# Fitting a nanobody to a sigma-70 region 2 domain

A tryptophan sits in a helix of the target, among small hydrophobic residues, with lysines and arginines close by. Which side chains suit a surface that is both oily and charged? The target is an RNA polymerase sigma-70 region 2 domain-containing protein from Deinococcus, possibly just one domain of it, and the binder is a nanobody.

Target sequence: MSIVSHVELGADAPLDVHAALLHDMVASKGSDMTACIQTFHRLLFALAARYPFPDPEEAVYLALSDIRHCCPGWTSSRLPAKVWVLAVAKRRFDQVARVNPSDERC

Starting nanobody: QVQLQESGGGLVQPGGSLRLSCAASGRDEAYMPGSWFRQAPGKEREFVAVAFHSGFEAFYADSVQGRFTVSRDDAKNTVYLQMNSLKPEDTAVYYCAIYINDVVFVQADYWGQGTQVTVSA

Folding the sequences together gives this model.
């Protein structure tokens, strides 16, 4: 390794901010919703834009609530954090998108 | 009950291609994402790729991005993994997995038997 690589290896070590927050949420049993929003909002709104939601902010908040509530399951999933977050959000958004045509609410 | 059957593994030379298949049987196949994991000898199982039902939300591990393509045939409830530009580091048993209901708590409970992929000169 070059001298530059040695100095930057610690600084360039991949910091998966999504995994870091999920890990903290599991450990703290309920981190601040603000941190959840700050970390995941871009991913969730990008996904929500693929749906015909009249209120995408509401759908995103529901997905964030699911992520906070279900985060212990992330470690058993073996999925990368970003993939897990998007999978949870997609399931919620699919449910929200079906509410009017579905006869089941839950 | 969901049952999984992987197939398509084999021995290939570096730079070669293989296509893996995973057929799922069961009732609730309309909402089951198809994912691939692999396990090299002495290592933990690692994520490779996932195809969602919508067909445009496939995600890949960094190590296979651009070389592997995951796809789904909903009529056959089958997930495919097209593997191109194979390298010796891709040698592993490849497993298909599905997720039922909430992805977060039923994951990895439904594994197939696996199919061996060996990449060597």
């Amino acid at each position: 390794m070059s001298i530059v690589s040695h100095v930057e290896l610690g600084a360039d070590a991949p910091l998966d901010v999504h995994a870091a927050l999920l890990h903290d949420m599991v450990a703290s049993k309920g981190s601040d919703m603000t941190a959840c929003i700050q970390t995941f909002h871009r991913l969730l709104f990008a996904l929500a834009a693929r749906y015909p939601f009249p209120d995408p902010e509401e759908a995103v908040y529901l997905a964030l609530s699911d992520i906070r509530h279900c985060c212990p399951g992330w470690t058993s999933s073996r999925l990368p954090a970003k993939v897990w977050v998007l999978a949870v959000a997609k399931r919620r958004f699919d449910q929200v998108a079906r509410v009017n045509p579905s006869d089941e609410r839950c | 009950q969901v049952q999984l059957q992987e197939s398509g593994g084999g021995l290939v030379q570096p730079g070669g291609s293989l296509r893996l298949s995973c057929a799922a049987s069961g009732r609730d196949e309309a909402y089951m994402p198809g994912s691939w994991f692999r396990q090299a000898p002495g290592k933990e199982r690692e994520f490779v790729a996932v195809a969602f039902h919508s067909g445009f939300e496939a995600f890949y591990a960094d190590s296979v991005q651009g070389r592997f393509t995951v796809s789904r045939d909903d009529a056959k409830n089958t997930v495919y993994l097209q593997m191109n530009s194979l390298k010796p580091e891709d040698t592993a048993v490849y497993y298909c997995a599905i997720y039922i209901n909430d992805v977060v708590f039923v994951q990895a409970d439904y594994w197939g038997q696996g199919t061996q992929v060996t990449v060597s000169a």

All structures and outcomes here come from a prediction model, and real binding may differ. Numbering is sequential along each chain, not by an antibody scheme. Each mutant is made from, and compared with, the best design so far, called the template. Replacements are always in the binder.

## CDR2 and CDR3

What happens with F to L at position 56 in CDR2 and D to Y at position 102 in CDR3?

Prediction: The mutant ranks worse. Neither it nor the starting design is placed reliably on the target, so contacts cannot explain the drop.

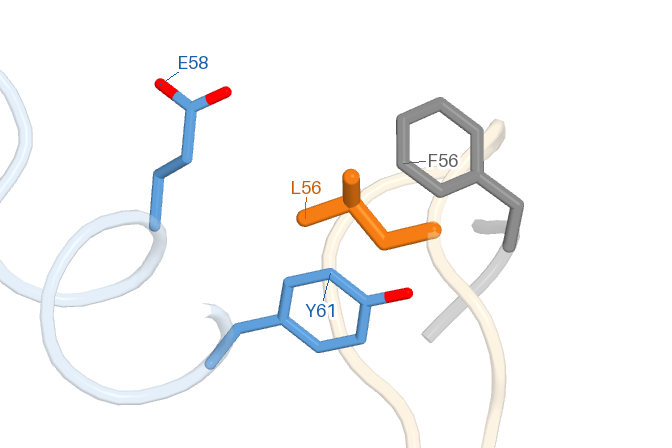
F to L at position 56 near target E58 and Y61, with the old binder overlaid on the new pose, the old side chain gray, the new one orange and target residues blue. Each close-up shows one of several predicted models, with close polar atoms joined by dashes; the text goes by what most predictions agree on, which may be fewer bonds.

What about E to L at position 57, also in CDR2?

Prediction: The ranking holds level. Leucine removes a negative charge and only grazes target L47. The starting design remains the template.

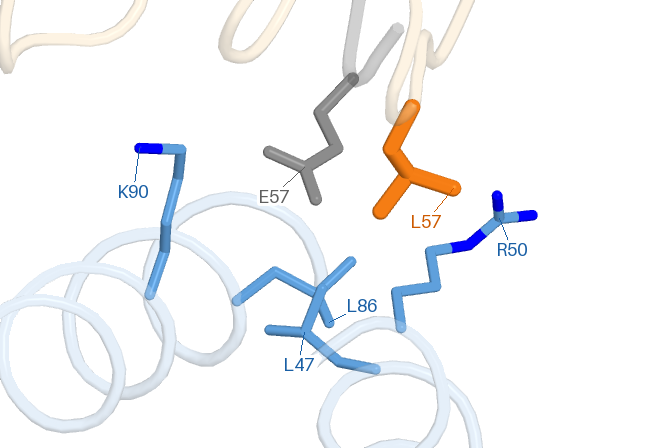
E to L at position 57, with target L47, R50, L86 and K90.

How does CDR3 take V to P at position 104 and Q to P at position 107?

Prediction: It makes little difference, and neither is kept. P104 forms a backbone hydrogen bond to target W84 and rests against target V88, while P107 meets target S76. Contacts alone do not guarantee a gain.

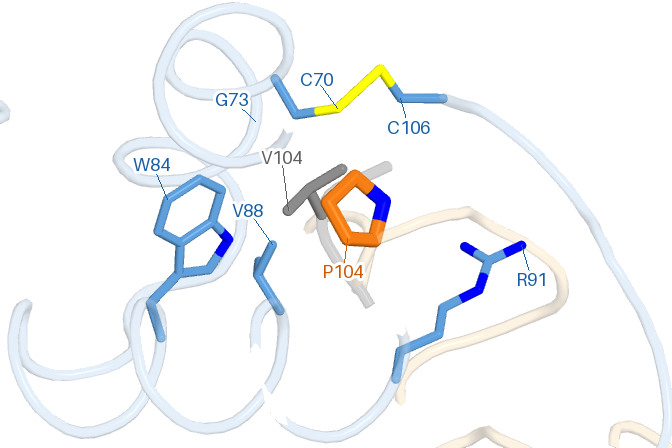
V to P at position 104, with target C70, W84, V88 and R91.

And H to P at position 53 in CDR2?

Prediction: This mutant ranks better and becomes the template. P53 has no lasting contact with the target. Proline restricts the backbone, so it may help by shaping the loop.

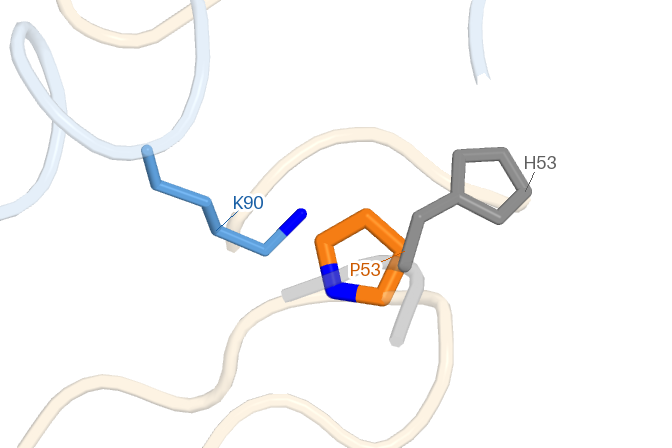
H to P at position 53, with target K90.

## Around target W84 and R91

What does N to M at position 101 in CDR3 do?

Prediction: It ranks worse. N101 made no consistent contact, whereas methionine lies against target R91. But the binder repositions: F52 and F56 find target L86, F56 leaves target K90, and E57 loses its salt bridge to target R50. Those losses may outweigh the gains.

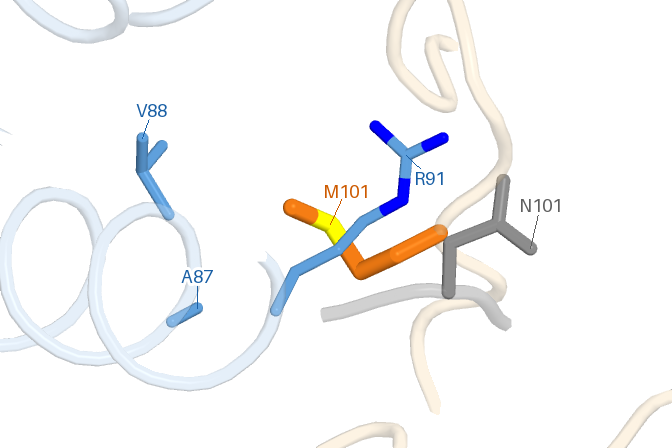
N to M at position 101, with target A87, V88 and R91 and the old binder overlaid on the new pose.

What follows from P to L at position 33 in CDR1, V to P at position 104 and V to I at position 106?

Prediction: The trio ranks better and is carried forward. V106 only skimmed target S76 and S77, but I106 nestles against target W84, A87, V88 and R91, a largely hydrophobic patch suited to isoleucine. L33 adds light contact with target L79 and A87, while P104 gives up most of valine's packing against target C70, V88 and R91. I106 is a plausible contributor, though no mutant isolates it.

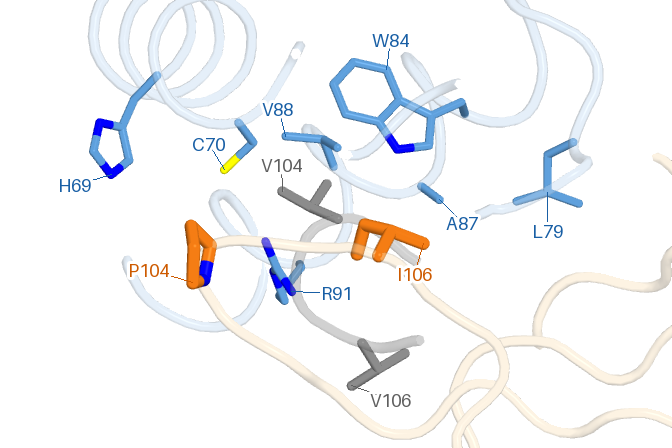
V to I at position 106 and V to P at position 104, with target C70, W84, A87, V88 and R91 and the old binder overlaid on the new pose.

## CDR2 along target L86 and K90

How do F to Y at position 52 and E to D at position 57 fare?

Prediction: They rank about the same and are not kept. Tyrosine preserves the ring's contacts with target L86, A87 and K90 and hydrogen-bonds to the backbone of target V83. The shorter aspartate loses the salt bridge to target R50, so the effects may cancel.

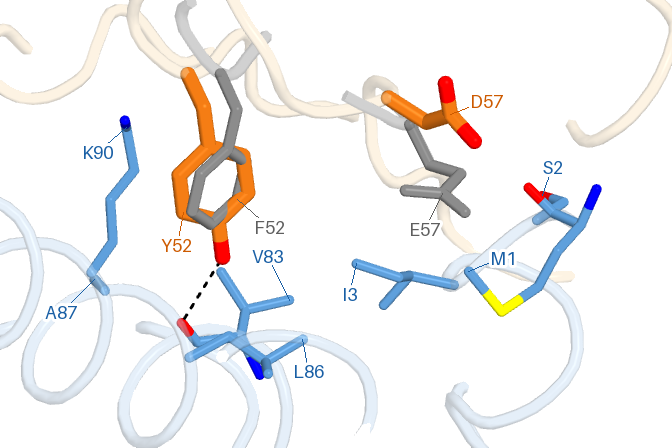
F to Y at position 52 and E to D at position 57, with target V83, L86, A87 and K90.

What of S to P at position 54 with D to S at position 102?

Prediction: The pair ranks better, giving a new template. Neither old residue held the target, nor does S102. The backbone of P54 now hydrogen-bonds to target K90, and F56 gains target L86, though F52 leaves target K90. A second proline may steady CDR2, but the lost charge at 102 could also matter.

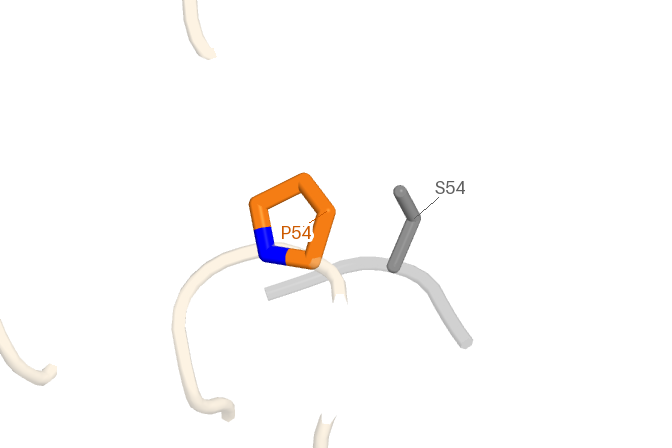
S to P at position 54, with no target residue close enough to draw.

How does CDR2 respond to F to I at position 52, F to P at position 56 and F to I at position 59?

Prediction: The mutant ranks far worse. F56 lay across target L47, L86 and K90, and proline holds none of them. I52 loses target A87, despite gaining a backbone bond to target R50, and I59 loses target K82. The binder moves, and the backbone bonds from positions 54 and 55 disappear. Together, the three rings probably supply much of the hydrophobic contact.

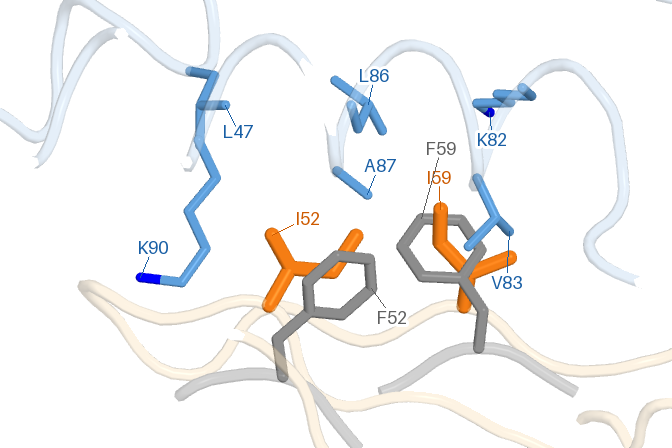
F to I at positions 52 and 59, with target K82, V83, L86, A87 and K90.

What about F to I at position 56 alone?

Prediction: The ranking is essentially unchanged, so F56 stays. Isoleucine reaches the same target L47, L86 and K90, suggesting that hydrophobic bulk matters here more than a ring.

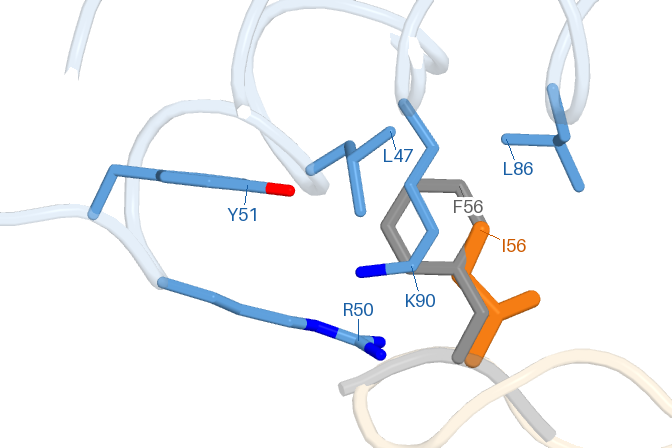
F to I at position 56, with target L47, L86 and K90.

Where do F to L at position 52, P to R at position 53 and F to L at position 105 lead?

Prediction: To a far worse ranking. L52 loses target L86 and A87. R53 forms a salt bridge with target D94 but brings its positive charge beside target K90, which proline had simply rested against. L105 trades target C70, P72 and G73 for A87. Lost packing and repulsion could both contribute.

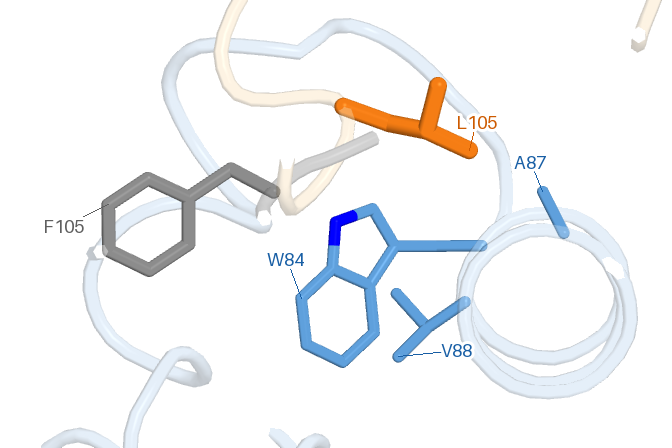
F to L at position 105, with target W84, A87 and V88 and the old binder overlaid on the new pose.

## The two loops across the target helix and its flanks

What comes of G to N at position 55 and Y to L at position 99 in CDR3?

Prediction: This pair ranks worse. N55 keeps the backbone bond to target R50. Leucine still meets target L79 but loses tyrosine's packing and hydrogen bond at target S77. Binder F37 also leaves target R78, and P54 loses its bond to target K90. The missing tyrosine is a likely, unproven cause.

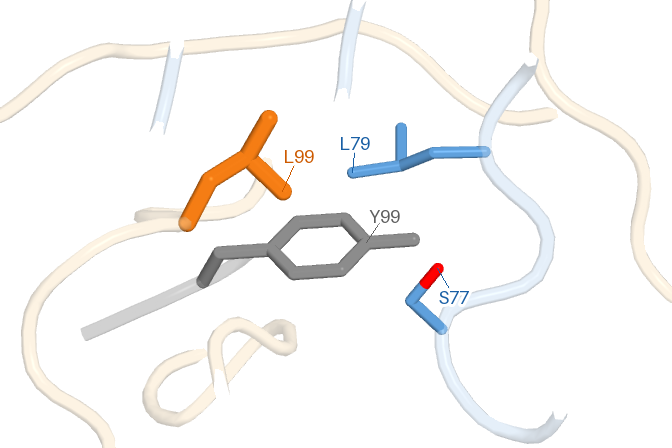
Y to L at position 99, with target S77 and L79.

How about N to M at position 101 with V to R at position 103?

Prediction: The mutant ranks better and takes over as template. By now N101 touches and hydrogen-bonds to target R91. Methionine bonds to it through the backbone and spreads across target A87, K90 and R91, whose carbon stretches suit a flexible nonpolar chain. R103 keeps valine's backbone bond to target R91, and binder Y31 gains a hydrogen bond to target D94. Methionine alone ranked worse earlier, so its value may depend on the changed template, or the gain may come from arginine.

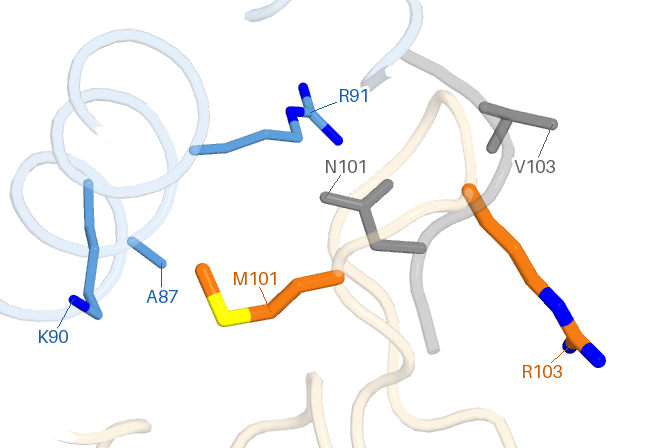
N to M at position 101 and V to R at position 103, with target A87, K90 and R91.

What happens with P to W at position 54 and G to D at position 55?

Prediction: There is no clear change, and the template stands. The backbone bonds to target K90 and R50 vanish, but W54 reaches target D94, V99 and N100, and CDR3 gains bonds to target W84 and S76. These may compensate.

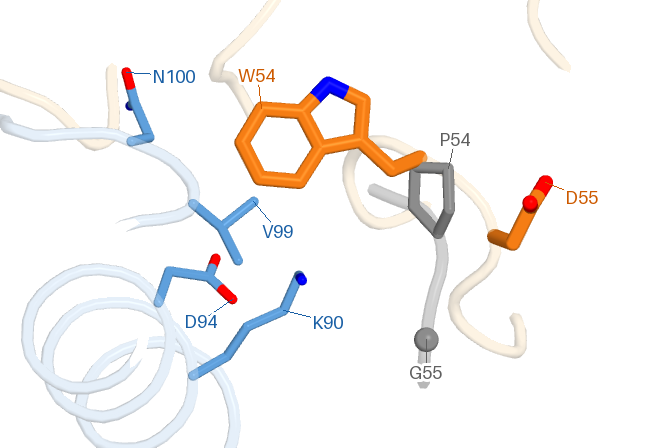
P to W at position 54 and G to D at position 55, with target K90, D94, V99 and N100.

And S to Y at position 102?

Prediction: It ranks much as before and is set aside. Serine brushes target S102 and E104, and the larger ring adds only a glancing contact with target R91.

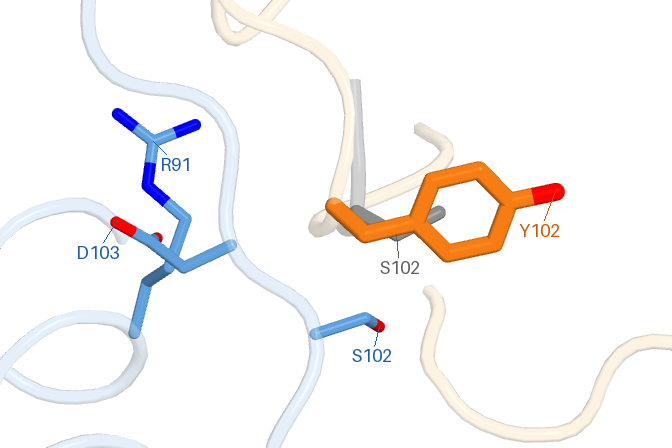
S to Y at position 102, with target R91, S102 and D103.

What do F to W at position 59 and S to T at position 102 bring?

Prediction: A similar ranking, so neither is adopted. Tryptophan covers target K82, V83 and L86 as phenylalanine did, and threonine remains as peripheral as serine.

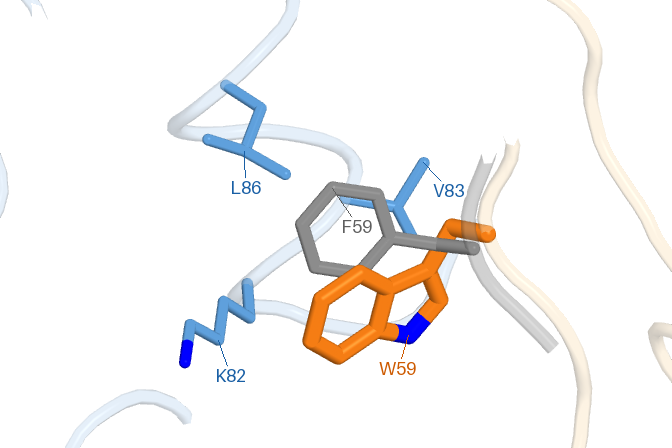
F to W at position 59, with target K82, V83 and L86.

What about F to Q at position 56 and Y to S at position 99?

Prediction: The mutant ranks worse. Polar Q56 lets go of target L47, L86 and K90, and the small S99 no longer holds target S77 or L79. Two backbone bonds from CDR2 also go, though others form. Either lost ring could be responsible.

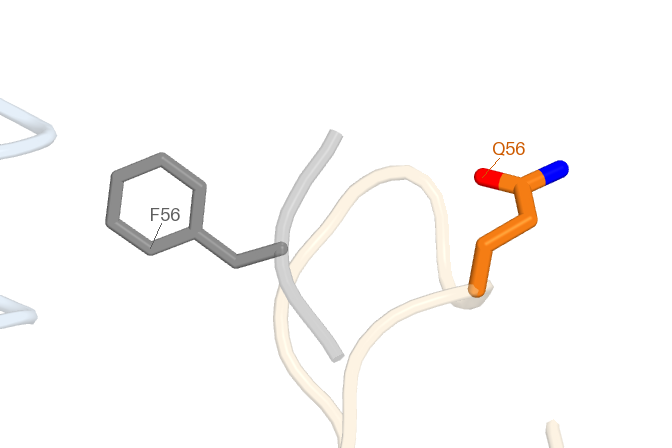
F to Q at position 56, with the old binder overlaid on the new pose and no target residue close enough to draw.

## The whole interface

The best design is the template that gained M101 and R103, and it also carries L33, P53, P54, S102, P104 and I106. It ranks far better than the start, with a confidently predicted interface.

Final nanobody: QVQLQESGGGLVQPGGSLRLSCAASGRDEAYMLGSWFRQAPGKEREFVAVAFPPGFEAFYADSVQGRFTVSRDDAKNTVYLQMNSLKPEDTAVYYCAIYIMSRPFIQADYWGQGTQVTVSA

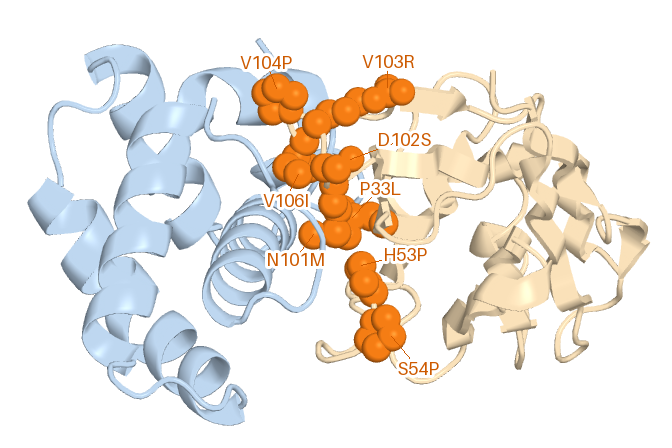
The final complex, with the target pale blue, the binder pale orange and side chains that differ from the start as orange spheres.

What does this target want? The predictions favor a broad hydrophobic face along its helix from K82 to R91. In CDR2, that means rings at 52 and 59, phenylalanine or isoleucine at 56, and prolines at 53 and 54, although 54 has some latitude. In CDR3, it means tyrosine at 99 beside target S77 and L79, isoleucine at 106 against target W84 and, in this setting, methionine at 101 paired with arginine at 103. Binder E57 and Y31 add polar links to target R50 and D94, while position 102 accepts serine, threonine or tyrosine.

The predictions disfavor removing several rings together, proline or glutamine at 56, a smaller residue at 99, and arginine at 53 beside target K90. Each of these cautions rests on combined replacements, so the share of any single one remains uncertain.